The target is a bacterial DUF995 domain-containing protein.

Target sequence: MRAAVLLALWPALAAAETPMTGAEFQAHVGRNTFSYGYSTGTRSIADYGADQTVLWAFQGDRCVTGRWYADGKEICFANKDGTLSACWHFFLKDNRLRGLATRLGSGGPDGMEIFEISHTDQPLVCAGPDAGV

Starting binder sequence: GLTLAEKVEKEIRKLVDEYRKYKKNSDDKDAAANNFHMGLMHILAKALKNGLDFDDLDEIAEKVRKDMDEDDRKEFMKRYKQFKENAKELQ

A model of the two together, with the target as the first chain:
Amino acid sequence: MRAAVLLALWPALAAAETPMTGAEFQAHVGRNTFSYGYSTGTRSIADYGADQTVLWAFQGDRCVTGRWYADGKEICFANKDGTLSACWHFFLKDNRLRGLATRLGSGGPDGMEIFEISHTDQPLVCAGPDAGV
Amino acid sequence: GLTLAEKVEKEIRKLVDEYRKYKKNSDDKDAAANNFHMGLMHILAKALKNGLDFDDLDEIAEKVRKDMDEDDRKEFMKRYKQFKENAKELQ
């Protein structure tokens, strides 16, 4: 009974309500490539590299390079020139990322979600500017 | 005040201004387009959630595109069409 009470409290505090720290995010993404969906129906792919670098693209777009960083409870993504792209509160659910936007480089954040569809250890291969139509 | 459609139009026009400023101040045109895409999908999805439909969004898009130069218009319409395709697949 004592162990069961502690276990019940522990999962409730850790799993559902607390955003991931930068260290937890780094441990989860590693050096892998993540496929994301958005609540908007859009998809993206992010290839996480050394030193918190990210190579990423929205579906049908050219790749961009940037970096992620922790800012308190937020995980933020900046473009190569340092301009903010977005910040998120990330959570793990069933060992997959789920995020809620907290800041966008170009607007208010409310309501947008990101979620992990899958991940792989294969690198993102960027097509040239005329790759899709 | 403003109607929901008027608020959405104002938000899109502000986003276009930010996109122009980013392109002017940066060598990384793909990053500028990326920020524009992120902002536009957010504005449009919020508009649908708050009660506008695709006919309302089409009307807004027509108003906004008339005031854009050719390159900005091409980028805006590309992203708008992509948004509609993606949003309809969720239905």
């Amino acid at each position: 009974m004592r162990a069961a009470v502690l276990l019940a409290l522990w999962p409730a505090l850790a799993a559902a309500e607390t955003p991931m720290t930068g260290a937890e995010f780094q441990a989860h993404v590693g050096r892998n490539t993540f496929s994301y969906g958005y609540s908007t129906g859009t998809r993206s792919i992010a290839d996480y590299g050394a030193d918190q670098t990210v190579l990423w693209a929205f579906q049908g777009d050219r790749c961009v390079t940037g970096r992620w960083y922790a800012d308190g409870k937020e995980i933020c993504f900046a473009n190569k020139d340092g301009t903010l792209s977005a910040c998120w509160h990330f959570f793990l659910k069933d060992n997959r990322l789920r995020g809620l936007a907290t800041r966008l480089g170009s607007g208010g954040p409310d309501g947008m979600e990101i979620f992990e569809i899958s991940h792989t250890d294969q690198p993102l291969v960027c097509a040239g500017p005329d790759a899709g139509v | 005040g403003l109607t929901l459609a008027e608020k959405v139009e104002k938000e899109i026009r502000k986003l276009v201004d930010e996109y122009r400023k980013y392109k002017k101040n940066s060598d990384d045109k793909d990053a500028a387009a990326n920020n524009f895409h992120m902002g536009l999908m957010h504005i449009l999805a919020k508009a649908l959630k708050n009660g506008l439909d695709f006919d309302d969004l089409d009307e807004i898009a027509e108003k906004v595109r008339k005031d854009m130069d050719e390159d900005d218009r091409k980028e805006f319409m590309k992203r708008y069409k992509q948004f509609k395709e993606n949003a309809k697949e969720l239905q």

Every structure and binding outcome here was computed, and none was measured.

The first variant, L90F, seemed to leave predicted affinity where it was. In the binder's fourth helix, leucine had rested against the target's G41, and phenylalanine reached S39 as well. The extra nonpolar surface apparently counted for little, and the starting binder remained the best design so far.

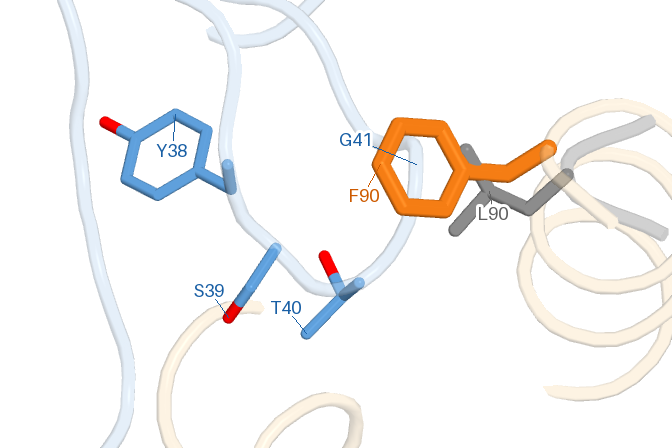
L90F beside the target's Y38, S39, T40 and G41, with the old side chain in gray, the new one in orange and target residues in blue. Only one of the repeated predictions is pictured each time, with dashes for its possible hydrogen bonds; the discussion ignores those that don't recur across predictions.

What A87N did to modelled binding was essentially nothing. On the same helix, alanine had only grazed the target's T40, whereas asparagine hydrogen-bonded to its backbone. Other contacts formed too, but the binder's M41 lost much of its packing, so gains and losses may have cancelled.

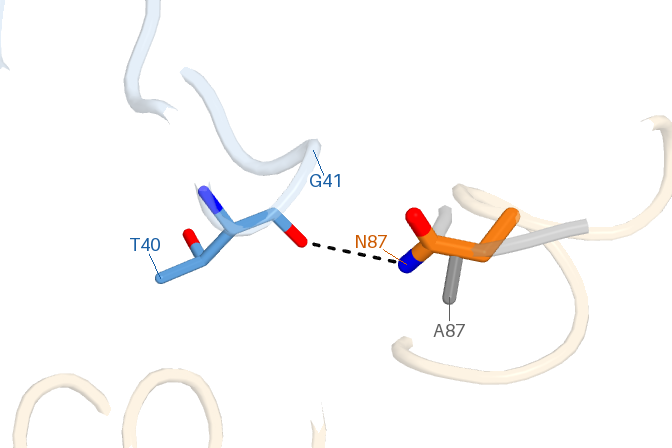
A87N with the target's T40 and G41.

F83N was likely a wash for predicted binding. Phenylalanine had brushed the target's T40, and asparagine just as lightly brushed T42. Losing an aromatic ring probably mattered little because it had been so loosely engaged.

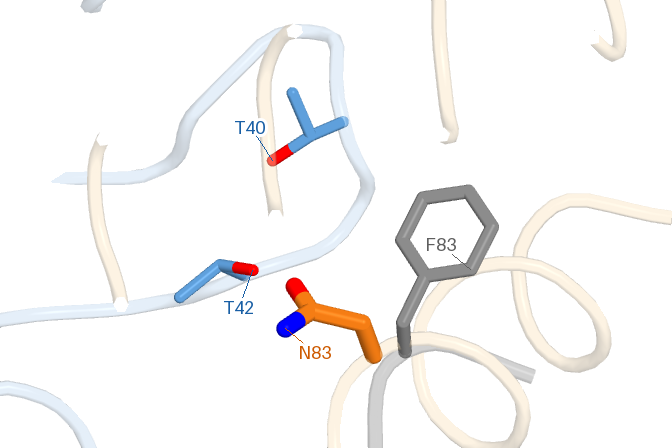
F83N with the target's T40 and T42.

It would seem that S26D lowered computed affinity. This serine, in a binder loop, had hydrogen-bonded to the target's D81, and aspartate found no lasting contact. The swap removed a hydrogen-bond donor and put a negative charge near another, a plausible reason for the loss. Serine stayed.

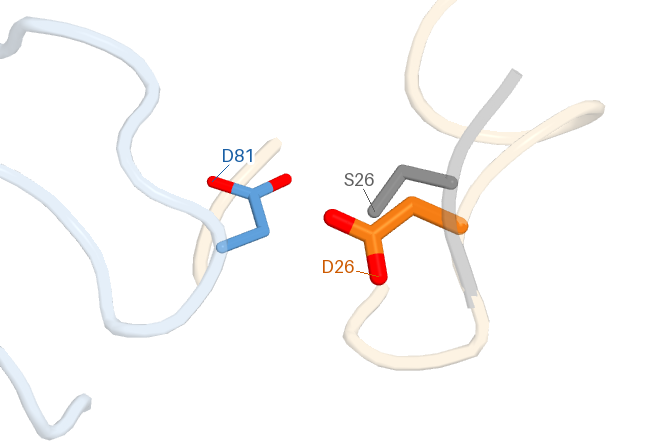
S26D with the target's D81.

The D30H variant did next to nothing to predicted binding. In the binder's second helix, aspartate had formed a salt bridge with the target's R62, while histidine merely lay against that arginine. The charge pair appeared dispensable, as such pairs often are when water competes for them.

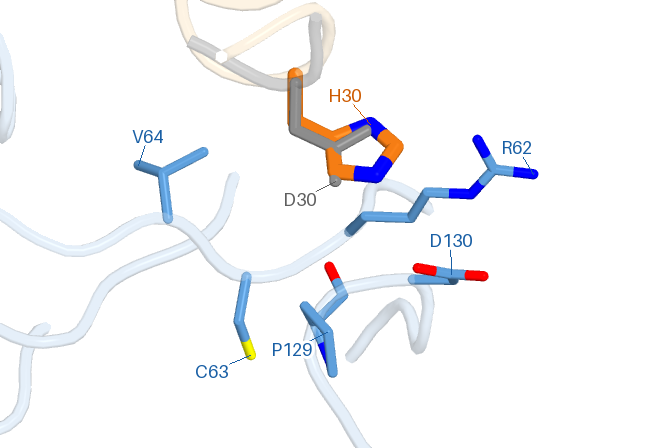
D30H with the target's R62, C63 and V64.

Y22S came out as a probable wash in the predictions. Tyrosine, on the binder's first helix, had hydrogen-bonded to the target's N79 and D81 and packed against D81 and T83. Serine kept none of this. The binder's D28 picked up backbone hydrogen bonds to the target's K80 and D81, which may have compensated, although it also brought like charges together.

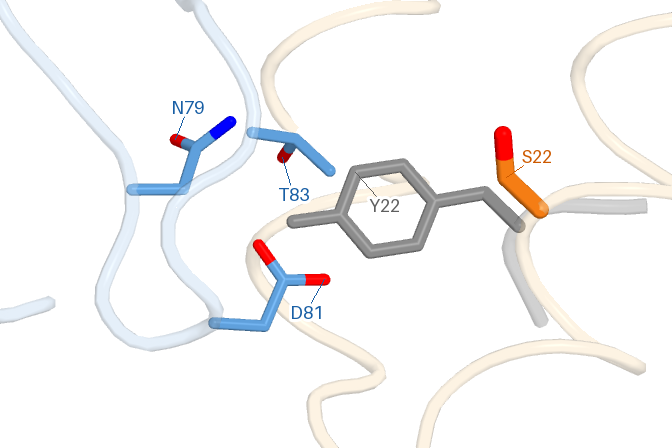
Y22S with the target's N79, D81 and T83.

Y22R appeared to leave predicted affinity far lower. Arginine made a salt bridge with the target's D81 and both packed against and hydrogen-bonded to T83, but lost the link to N79. The binder's D28 again approached D81, this time without the backbone bonds. These contacts hardly explained so large a drop, but an opposite charge was evidently not enough, and tyrosine stayed.

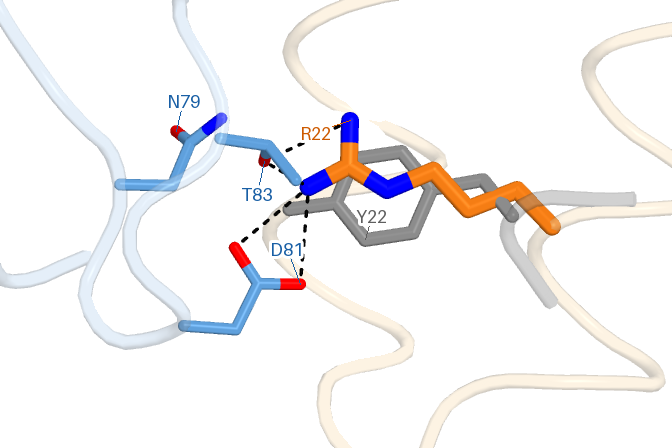
Y22R with the target's N79, D81 and T83.

What M38W did to modelled binding was reduce it sharply. Methionine, in the middle of the second helix, had nestled among the target's F58, W88, L104 and M112. Tryptophan kept those partners, added the target's Y38 and A86, and hydrogen-bonded to S85. However, the binder's N34 and M41 both lost packing, suggesting that the rigid ring disturbed its neighbors where flexible methionine had fitted. The swap was dropped.

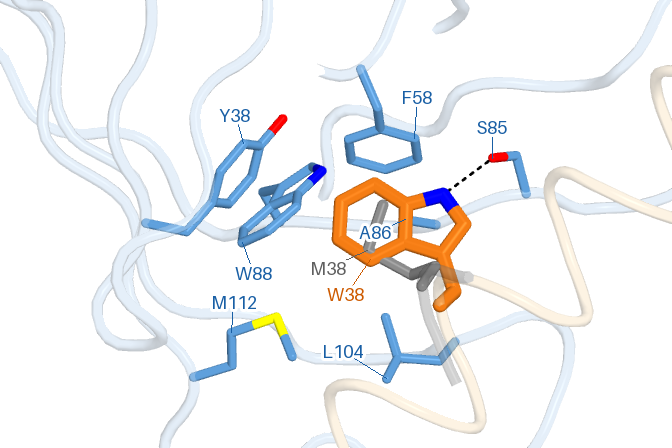
M38W among the target's Y38, F58, S85, A86, W88, L104 and M112.

Y22F was likely a setback for computed affinity. Without the hydroxyl, the hydrogen bonds to the target's N79 and D81 vanished, and only packing on T83 remained. Since serine had been tolerated, lost bonds could not be the whole story. Perhaps a large side chain suited this polar spot only if it also bonded as tyrosine did.

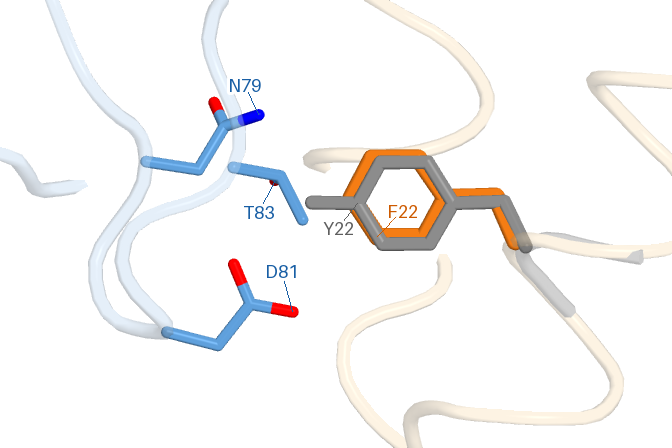
Y22F with the target's N79, D81 and T83.

H42I seemed to leave predicted affinity much lower. On the second helix, histidine had touched the target's L104, G108 and D110 and hydrogen-bonded to the G108 backbone. Isoleucine lost that bond and packed against L104, P109 and M112. Its branching close to the backbone may have fitted poorly against this target loop. The starting binder was still the best design so far.

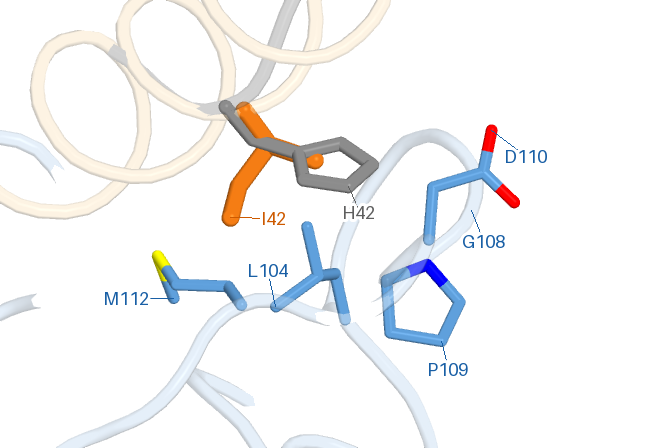
H42I with the target's L104, G108, P109, D110 and M112.

The M41R variant greatly reduced modelled binding. The binder's methionine had spanned the target's Y38, T40, T42, F58 and M112. With arginine, the complex could not be placed reliably, so there were no new contacts to interpret. Burying a charge in this largely nonpolar patch was the likely problem, and methionine was retained.

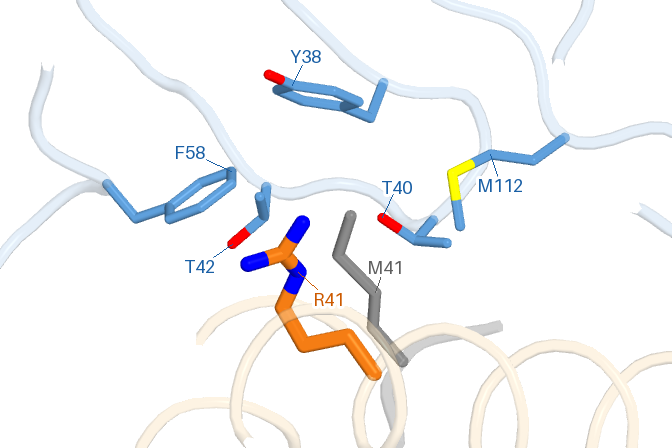
M41R with the target's Y38, T40, T42, F58 and M112.

N34F was likely an improvement in predicted binding. Asparagine, on the second helix, had leaned on the target's F58 and V64, and phenylalanine extended that contact to W56 and A57. An aromatic ring presumably suited these hydrophobic strand residues better than a polar amide did. Next door, the binder's N35 gained a hydrogen bond to the target's S85, though S26 lost its bond to the target's D81. This became the best design so far.

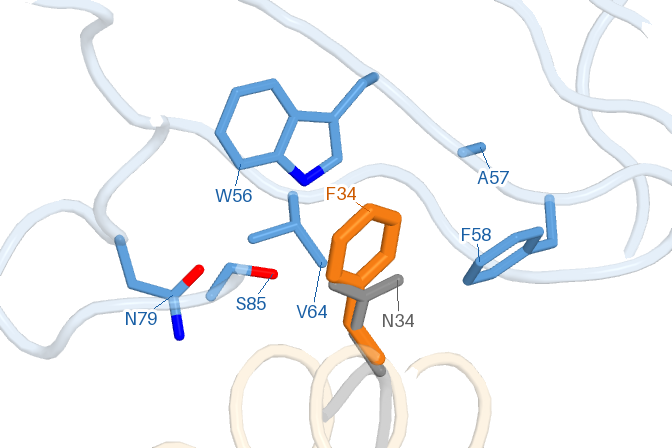
N34F with the target's W56, A57, F58 and V64.

Added to the N34F design, L90P seemed to leave computed affinity unchanged. Leucine had been resting on the target's T40 and G41, and proline made no persistent contact. Proline usually disrupts helices, but this close to the binder's end there was probably little to disrupt. Leucine stayed.

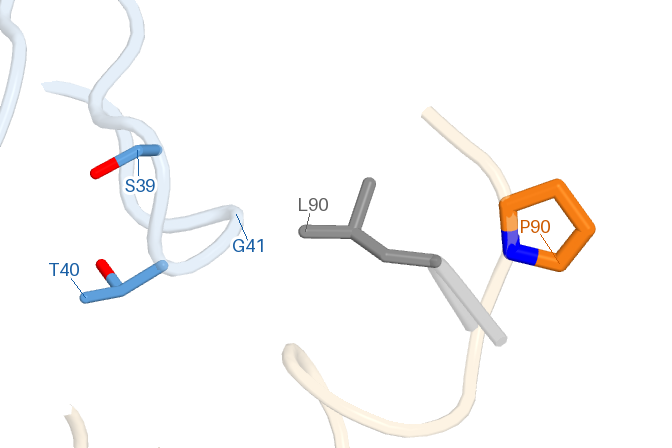
L90P with the target's S39, T40 and G41.

What H42A did to predicted binding, relative to the N34F design, was improve it. Histidine had by then been lying against the target's L104, G111 and M112, without its earlier backbone bond. Alanine packed against P109 and M112, and the binder's I43 also reached P109. The binder's M38 regained the target's M112, and S26 recovered its bond to the target's D81. A small, helix-favoring residue may have let the surfaces settle together as bulkier histidine and isoleucine could not, although isoleucine had been tried without F34. N34F+H42A became the best design so far.

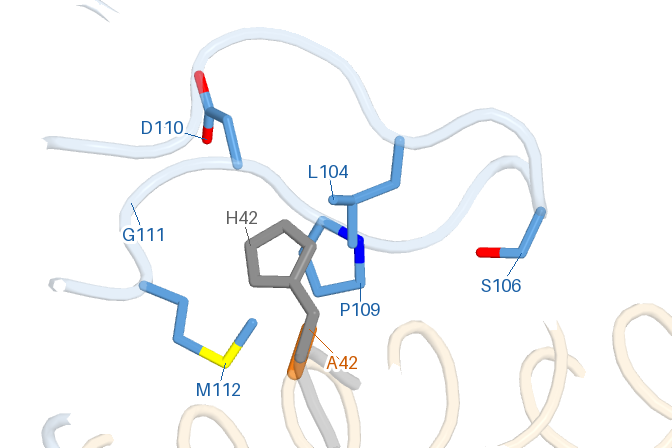
H42A with the target's L104, P109, G111 and M112.

H37K was probably a wash for modelled affinity. Lysine preserved histidine's packing from the second helix onto the target's F58 and added a salt bridge with D61. That aspartate already had a partner in the binder's R79, which may be why another charge added little. The swap was not kept.

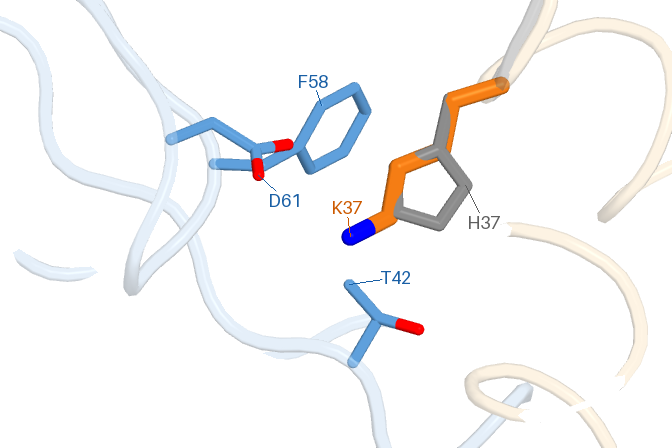
H37K with the target's T42, F58 and D61.

It would seem that N86D left predicted affinity where it was. On the fourth helix, both asparagine and aspartate touched the target's G41 and hydrogen-bonded to T42, with aspartate packing on T42 too. Either side chain can accept a hydrogen bond, which may explain the indifference. Asparagine stayed.

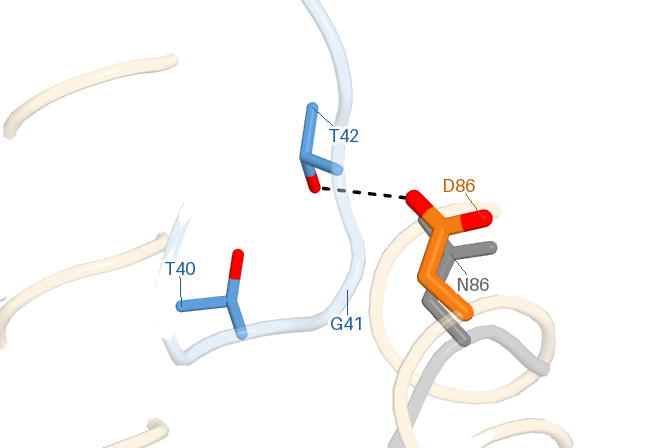
N86D with the target's T40, G41 and T42.

M38W, now made on the N34F+H42A design, reduced computed binding. Tryptophan again reached the target's A86 and hydrogen-bonded to S85, but gave up methionine's contact with L104. The binder's F34 lost the target's A57, and A42 lost the target's M112. As before, the larger ring seemed to win contacts at its neighbors' expense, and methionine was kept.

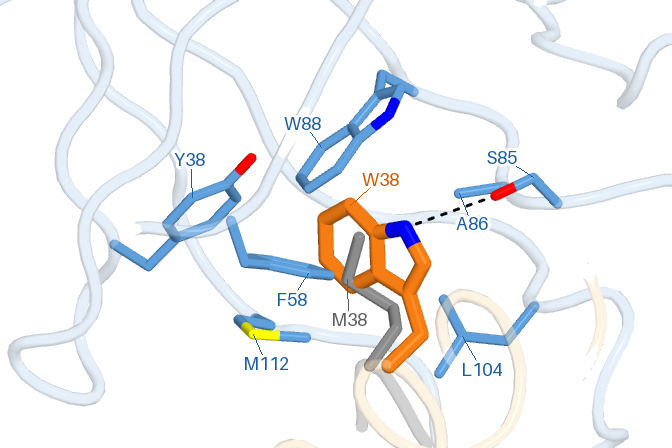
M38W among the target's Y38, F58, S85, A86, W88, L104 and M112.

R73A was likely neutral for predicted binding. Neither arginine nor alanine at this position on the fourth helix made lasting contact with the target, so there was little to gain or lose. The swap was not carried forward.

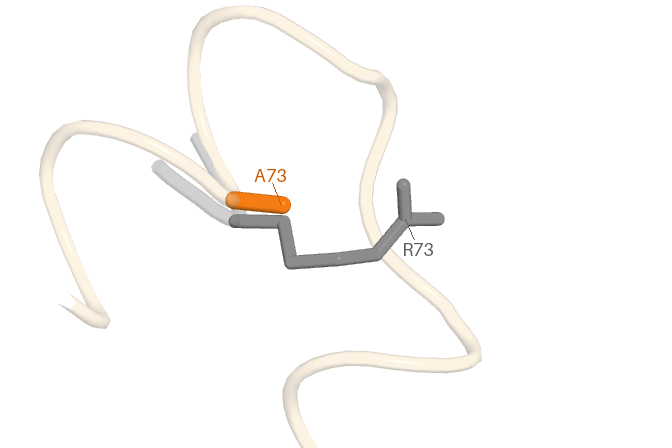
R73A, with no target residue close enough to be drawn.

The best design overall was N34F+H42A, with a confidently modelled interface and far better predicted binding than the starting binder.

Final binder sequence: GLTLAEKVEKEIRKLVDEYRKYKKNSDDKDAAAFNFHMGLMAILAKALKNGLDFDDLDEIAEKVRKDMDEDDRKEFMKRYKQFKENAKELQ

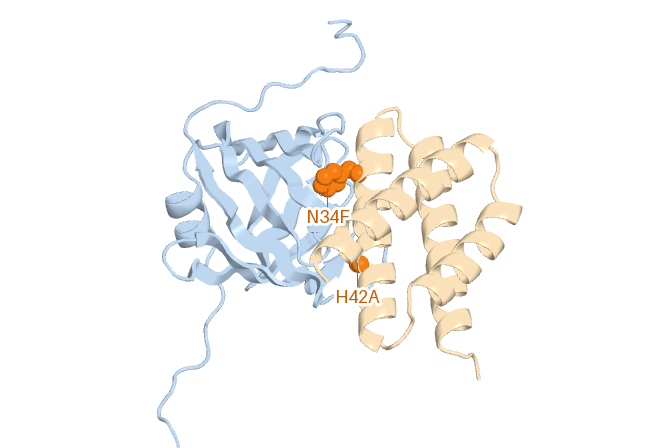
The whole final complex, with the target in pale blue, the binder in pale orange and the side chains changed by N34F+H42A as orange spheres.

Taken together, the predictions favored a binder whose second helix laid well-fitted nonpolar side chains across the target's strands. That meant an aromatic ring at binder position 34, against the target's W56, A57, F58 and V64, and flexible methionines at 38 and 41, against its Y38, F58, M112 and their neighbors. At binder position 42 they favored a small alanine, facing the target's P109 and M112.

Around that core, the preferred design kept hydrogen bonds from its Y22, S26 and N35 to the target's stretch from N79 to S85, although serine could replace the tyrosine. The swaps tried at binder positions 30 and 37 and along the fourth helix made little predicted difference. The choices to avoid, by these predictions, were tryptophan at 38, arginine at 41, isoleucine at 42, aspartate at 26, and arginine or phenylalanine at 22. A close hydrophobic fit appeared to count for more than added bulk or another salt bridge.